User: How does a nanobody grip a site where greasy and aromatic side chains lie among charges of both signs? The target is a RimJ/RimL family protein N-acetyltransferase from Marininema.

Target sequence: MEDQAIHQESKQQFTIRKLKPTDAAAYREIRLRSLREHPEAFASDVEDSEAYNEDLSRFADQLQERPGQFLLGAIAQDGLLKGIAGLVQYDKKKLMHKGMLWGMYVAPEIRGHGMGRRLVDSVIEEARQIANLEQIYLCVVSDNHVAKGLYERIGFTTFGREPHAMKLGGQYLDEEHMVLFL

Starting nanobody: QVQLVESGGGLVQAGGSLRLSCAVSGRTSGVYGVGWFRQAPGKEREFVATINTLGGDTLYADSVKGRFTISRDTAKNMVFLQMNSLKIEDTALYYCAVALDPMYQSSRKPEKYDYWGQGTQVTVSS

Predicted structure:
Amino acid sequence: MEDQAIHQESKQQFTIRKLKPTDAAAYREIRLRSLREHPEAFASDVEDSEAYNEDLSRFADQLQERPGQFLLGAIAQDGLLKGIAGLVQYDKKKLMHKGMLWGMYVAPEIRGHGMGRRLVDSVIEEARQIANLEQIYLCVVSDNHVAKGLYERIGFTTFGREPHAMKLGGQYLDEEHMVLFL
Amino acid sequence: QVQLVESGGGLVQAGGSLRLSCAVSGRTSGVYGVGWFRQAPGKEREFVATINTLGGDTLYADSVKGRFTISRDTAKNMVFLQMNSLKIEDTALYYCAVALDPMYQSSRKPEKYDYWGQGTQVTVSS
């Protein structure tokens, strides 16, 4: 009888925790990496200045502690940040039952081990601790079948499709709008 | 509620530069996207640029890429549009707008924006 799965649980390839302003440099690096690797996910490719992309204060500001808002990071055994996913609760009284998953990225070298699933599951677990939050929305480009498939297996369902959500190089990209009820 | 005041418009020669400002006040914690739009006489309002607050991502209309730069000063609740190499076709009334729905923080579509400023006129002469 092989029971390696149970005893291998403690072999963690990464840990998942909330990012803090002191993580700004690592966060900047993974954001810039995601832009470089997936320029099609960003309609903008403007190279404003190195000062904007090197300004740690704006990245630290994005990581400031706020009620109903956080960013999780997946930290590999080598100490490097290899994945991120965030949540923001809507700020209006009538909408506070809603939140949005944002900023999802998993580095290619840690894919294929269920890391995207673990990261989103961790976001959902944290979201359940947020007062009044009842559902999570996300947008994903319709052609991103891998991400869409992941979200569907987690329990997200499509409730809408925004045609021409993005125009990139003379081509249009549609977005799927998906929801998970907590 | 959110209030928006644009400034910095004016008359400028083709090839020149202007910097537009949008002061955002009121309940700014719920602002997830700030966009610039423009409307020339007889035309529909068109997207120019947007910046979101969660990721700091920027998005530009093709007609302004490489010439215009959107930026924000979070401490002052200001958003800027630096417009360089201005062309006659850039002449328009320029509006800033905010999106309060994080799902639409990077939208090119005016109907996804919840509050609008009064606009500031930019006129580019030959």

Model: It has to cover nonpolar target residues such as Val88 and Trp102 while leaving charged ones such as Arg31 and Asp91 with partners or access to water. The interfaces described here are computer models, and every effect on binding is predicted from them, not measured. Numbering runs sequentially along each chain, not by an antibody scheme. Each variant is built on and compared with the reference, the best design so far.

User: What does Gly55→Met in CDR2 do?

Model: It is predicted to strengthen binding and becomes the reference. Glycine offers only a backbone hydrogen bond to target Arg31. Methionine lies against the target's Arg31, Trp102 and Gly103, and its backbone bonds to target Gln62. The flexible side chain probably covers surface that glycine leaves bare.

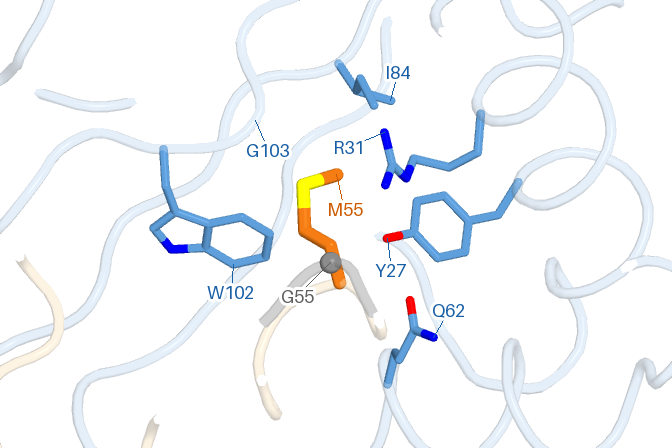
Gly55→Met near target Arg31, Gln62 and Trp102, with the old residue gray, the new one orange and the target's residues blue. Dashes in these pictures mark polar contacts in a single prediction; the text follows the consensus of the predictions, so the two can differ.

User: And Ser29→Lys/Met103→Arg/Gln105→Phe?

Model: This variant is predicted to bind more tightly, so all three edits carry forward. In CDR1, Ser29 hydrogen-bonds to target Asp91; Lys29 rests against that residue, bonds to it through its own backbone and also reaches target Gln89. In CDR3, Arg103 keeps methionine's contact with target Tyr137, but leaves target Cys139 and nears the like charge of target Lys98. Neither residue at binder position 105 makes a lasting contact. This comparison cannot apportion the credit.

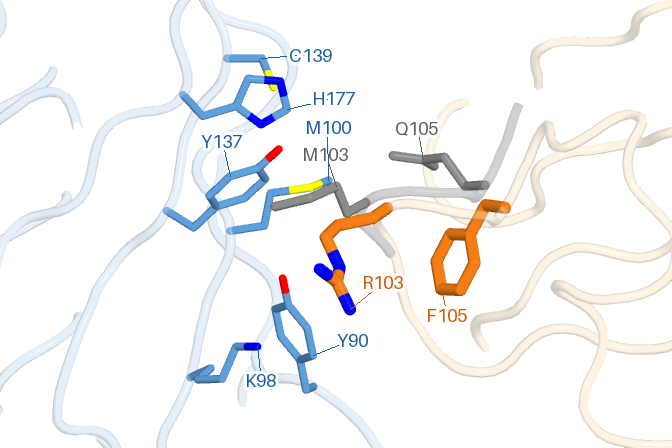
Met103→Arg/Gln105→Phe with target Lys98, Tyr137 and Cys139.

User: What about Val31→Thr in CDR1?

Model: Binding is predicted to strengthen, and the edit joins the reference. Valine touches target Arg66 and Gln69. Threonine, similar in shape, stays against Gln69 and adds a hydrogen bond to it, so a hydroxyl seems to suit this polar spot.

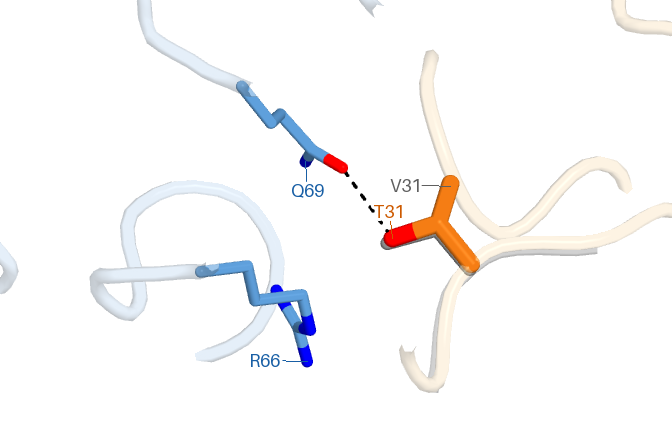
Val31→Thr beside target Arg66 and Gln69.

User: How does Lys109→Arg in CDR3 fare?

Model: Predicted binding is about the same, and the reference stands. Neither side chain holds on to the target. A salt bridge from binder Arg72 to target Asp61 disappears without evident cost.

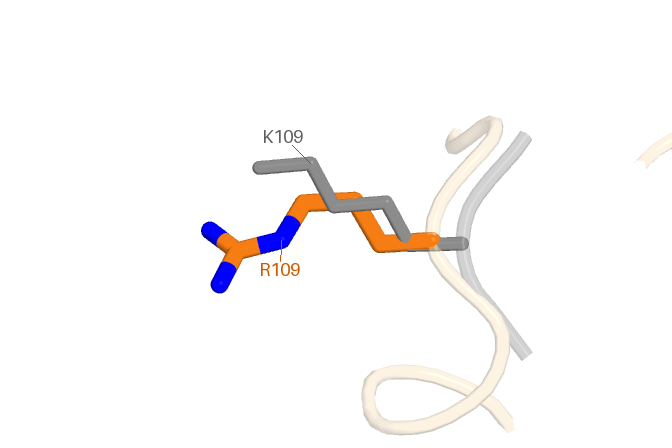
Lys109→Arg, with no target residue close enough to draw.

User: What happens with Thr31→Asp/Thr58→Val/Leu100→Phe?

Model: The variant is predicted to bind about equally well and is not adopted. Asp31 keeps the hydrogen bond to target Gln69 and adds one to target Gln62. In CDR2, Val58 extends threonine's contact with target Tyr52 to the nearby Asp48 and Ser49. In CDR3, Phe100 gives up leucine's contact with target Lys92, while binder Thr28 and Lys29 lose their hydrogen bonds to the target's Gln89 and Asp91. Gains and losses may cancel.

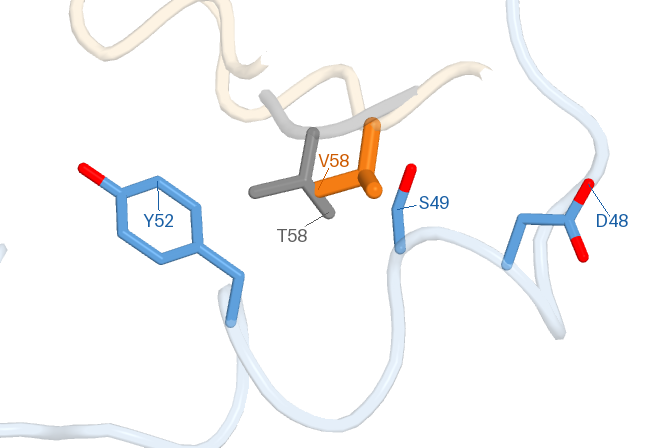
Thr58→Val with target Asp48, Ser49 and Tyr52.

User: And Thr28→Asn in CDR1?

Model: It leaves predicted binding essentially unchanged, so threonine stays. Threonine hydrogen-bonds to target Asp91, whereas asparagine only grazes it, which suggests that this bond is dispensable.

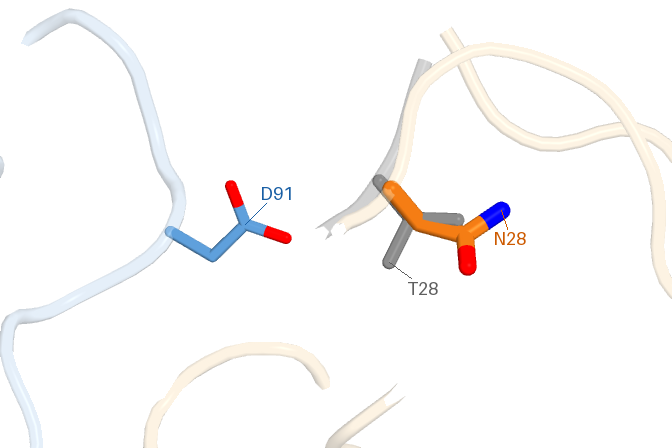
Thr28→Asn beside target Asp91.

User: What does Arg27→Lys in CDR1 do?

Model: It makes no appreciable difference to predicted binding and is not kept. Both residues are positive, and neither has a stable target contact.

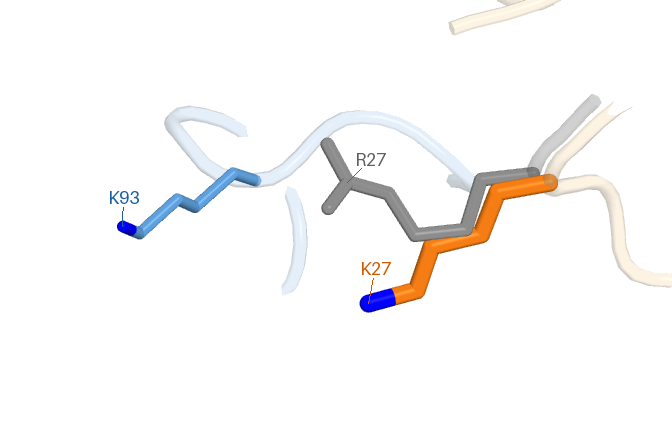
Arg27→Lys with target Lys93.

User: How about Thr58→Gln?

Model: The variant is predicted to bind much like the reference, which stays in place. Glutamine preserves the contact with target Tyr52 and gains a backbone hydrogen bond to target Ser44. Binder Gly56 loses its backbone bonds to target Tyr52 and Arg58, perhaps offsetting that gain.

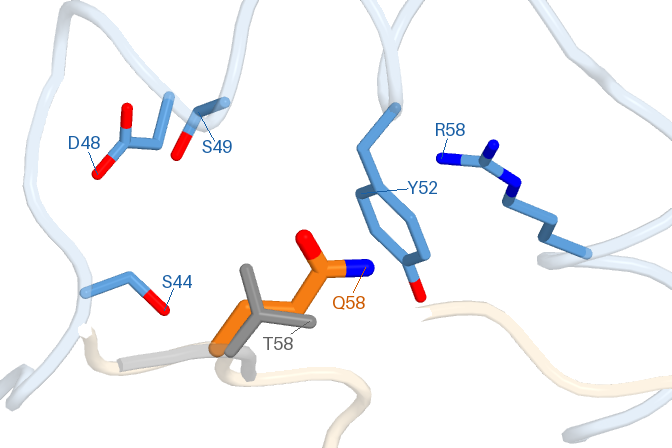
Thr58→Gln among target Ser44, Tyr52 and Arg58.

User: And Leu54→Ile in CDR2?

Model: It is predicted to bind far more weakly, so leucine stays. Leucine nestles against target Gln69, Val88 and Trp102. Isoleucine misses Gln69, and binder Gly56 loses its bond to target Arg58. As the two side chains are isomers, shape is the likely cause: branching next to the backbone may fit poorly here.

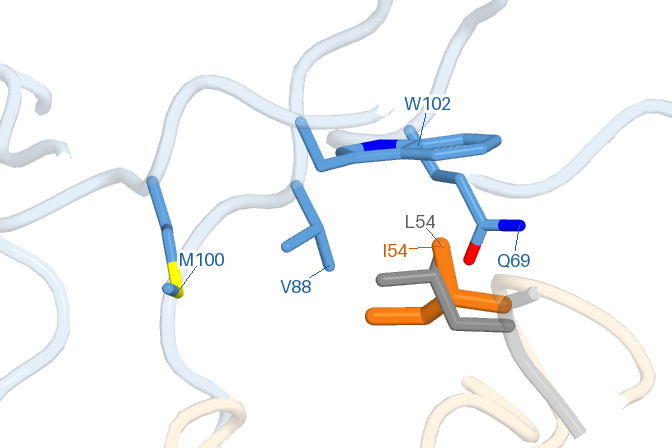
Leu54→Ile among target Gln69, Val88 and Trp102.

User: What about Leu59→Val in CDR2?

Model: Predicted binding holds level, and the reference is unchanged. Leucine touches target Ala43 and Ser44. The shorter valine reaches only Ala43, while the backbone of binder Thr58 picks up a hydrogen bond to Ser44.

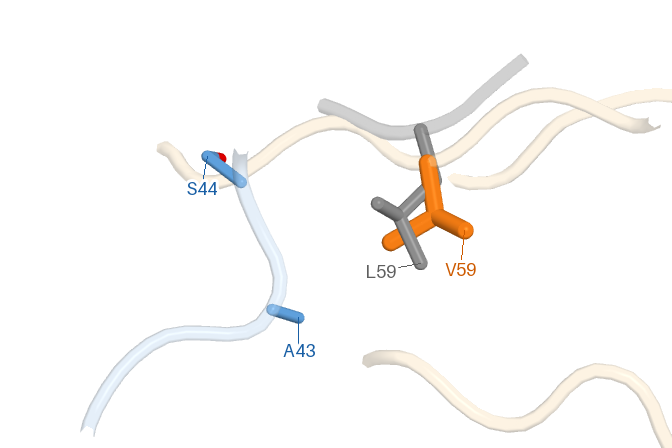
Leu59→Val beside target Ala43 and Ser44.

User: How does Leu54→Val fare?

Model: This edit is predicted to weaken binding and is dropped. Valine still meets target Gln69, Val88 and Trp102, and new backbone bonds form to target Gln62 and Arg66. However, binder Thr31 loses its hydrogen bond to Gln69. A shorter side chain branched near the backbone may make the loops settle less favorably.

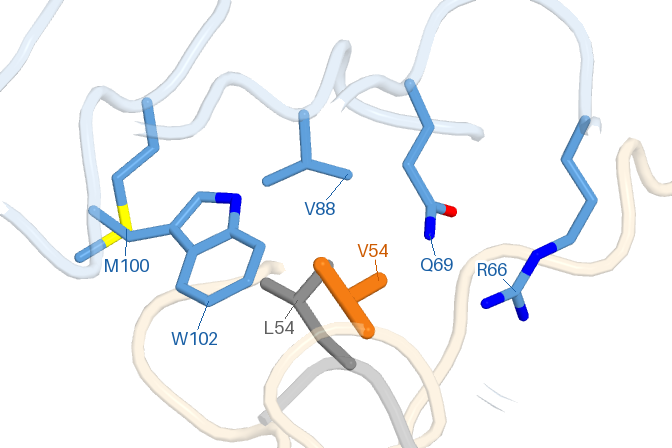
Leu54→Val with target Arg66, Gln69, Val88 and Trp102.

User: What happens with Lys29→Phe/Thr31→Ile/Leu54→Phe?

Model: The variant is predicted to bind far worse, and none of its edits is kept. Phe29 and Ile31 still touch target Gln89 and Gln69, respectively, but cannot make the former side-chain hydrogen bonds. Phe54 retains leucine's contacts and extends to target Gly86 and Leu87. Lost polar pairing or crowding could be responsible, though no edit is isolated.

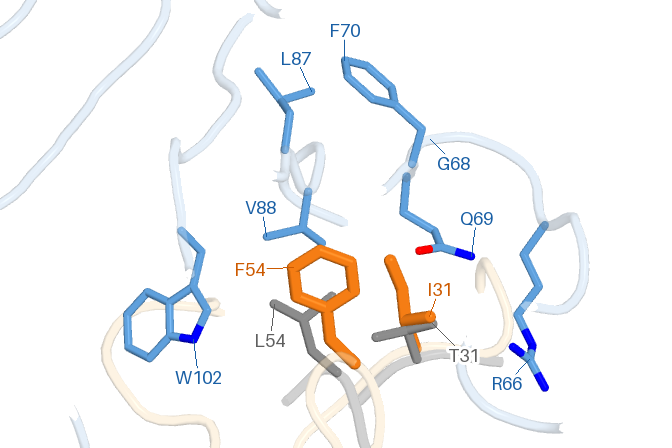
Thr31→Ile/Leu54→Phe among target Gln69, Leu87, Val88 and Trp102.

User: And Arg27→Thr/Gly30→Arg/Leu100→Phe?

Model: Together they are predicted to weaken binding greatly, so the reference stands. Binder position 27 still lacks a stable contact, and Arg30 in CDR1, like glycine, only brushes target Arg66. Phe100 leaves target Lys92, and the CDR1 hydrogen bonds to target Gln89 and Asp91 vanish. Those losses also occur in the earlier, neutral Phe100 variant, so they do not by themselves explain the drop.

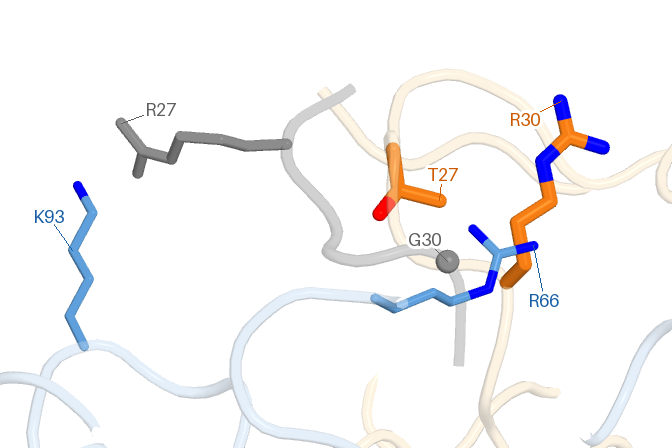
Arg27→Thr/Gly30→Arg with target Arg66 and Lys93.

User: What does Met55→Tyr do?

Model: It is predicted to bind more weakly, and methionine stays. Both lie against target Arg31 and Trp102. Tyrosine trades a backbone bond to Arg31 for hydrogen bonds to target Gln62 and Gly103, while binder Leu59 shifts from target Ala43 to Asp45. The rigid ring may need a rearrangement that methionine avoids.

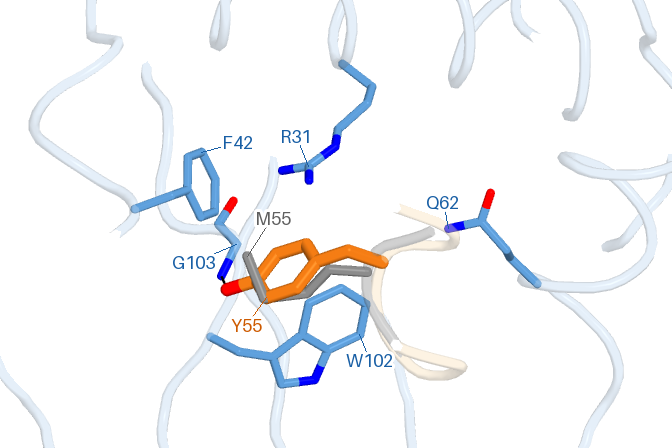
Met55→Tyr among target Arg31, Gln62, Trp102 and Gly103.

User: How about Arg103→Met?

Model: Restoring methionine is predicted to weaken binding, so arginine remains. Both touch target Tyr137; methionine adds target His177 and removes the like charge near target Lys98, although binder Gly56 loses its bond to target Tyr52. The local contacts do not explain the result, but this variant isolates Arg103 as a useful part of the earlier triple edit.

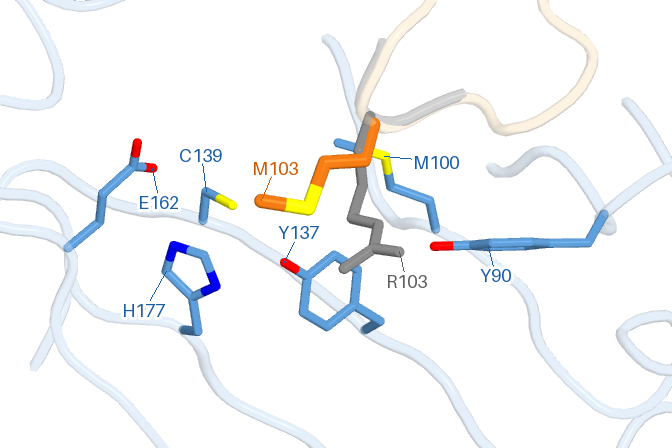
Arg103→Met with target Tyr137, Cys139 and His177.

User: What happens with Gly30→Asp/Pro102→Ala/Asp114→Ser?

Model: Binding is predicted to be far worse, and the edits are discarded. In the reference, Gly30 skims target Arg66. In CDR3, Pro102 sits against target Val88, Tyr90 and Met100, and Asp114 forms a salt bridge with target Lys92. The variant cannot be placed reliably on the target, so its contacts are unknown, and blaming the lost ring or charge is only a guess.

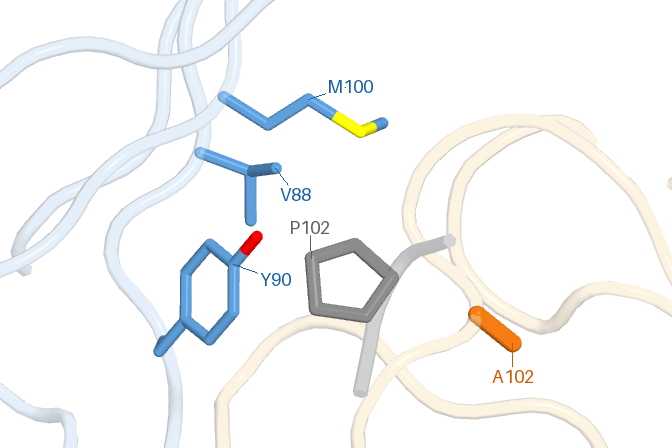
Pro102→Ala, overlaid on the reference's pose, with target Val88, Tyr90 and Met100.

User: And Arg27→Leu?

Model: It is predicted to bind worse, so arginine stays. Neither residue contacts the target consistently, though binder Gly56 loses its bond to target Arg58. Since lysine is tolerated, positive charge or polarity may help indirectly, but the contacts do not show how.

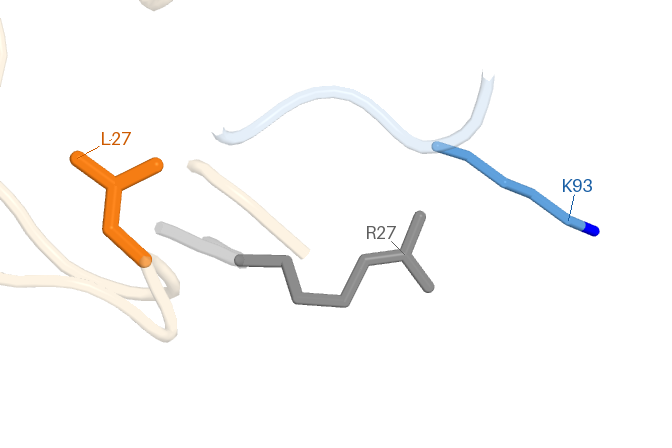
Arg27→Leu with target Lys93.

User: Which design comes out best overall?

Model: The one carrying Ser29→Lys/Val31→Thr/Gly55→Met/Met103→Arg/Gln105→Phe. It is predicted to bind far better than the starting nanobody, and its interface is modelled with confidence.

Final nanobody: QVQLVESGGGLVQAGGSLRLSCAVSGRTKGTYGVGWFRQAPGKEREFVATINTLMGDTLYADSVKGRFTISRDTAKNMVFLQMNSLKIEDTALYYCAVALDPRYFSSRKPEKYDYWGQGTQVTVSS

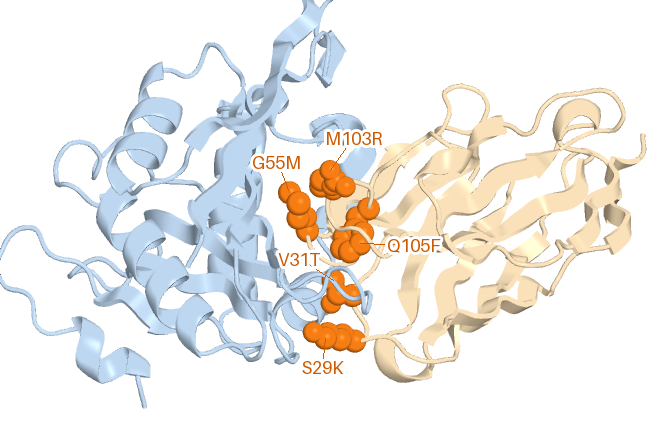
The whole final complex, with the target pale blue, the binder pale orange and the side chains that differ from the start as orange spheres.

User: What does this target want from a binder?

Model: The predictions favor a closely fitted nonpolar center. Binder Leu54 covers target Val88 and Trp102, the flexible Met55 lies along target Arg31 and Trp102, and Pro102, never edited alone, meets target Val88, Tyr90 and Met100.

Around that center they favor polar side chains: a small hydroxyl at binder position 31 for target Gln69, and arginine at 103 beside target Tyr137. Binder Lys29 bonds to target Gln89 and Asp91, and binder Asp57 and Asp114 pair with target Arg31 and Lys92, respectively, though their separate contributions are untested. Binder positions 28, 58, 59 and 109 tolerate the edits tried.

The predictions argue against isoleucine or valine at binder position 54, tyrosine at 55, leucine at 27 and a return to methionine at 103. They also disfavor making 29, 31 and 54 bulky and greasy together, and both combinations that replace Gly30. On this surface, a side chain's fit appears to matter more than how many target residues it touches.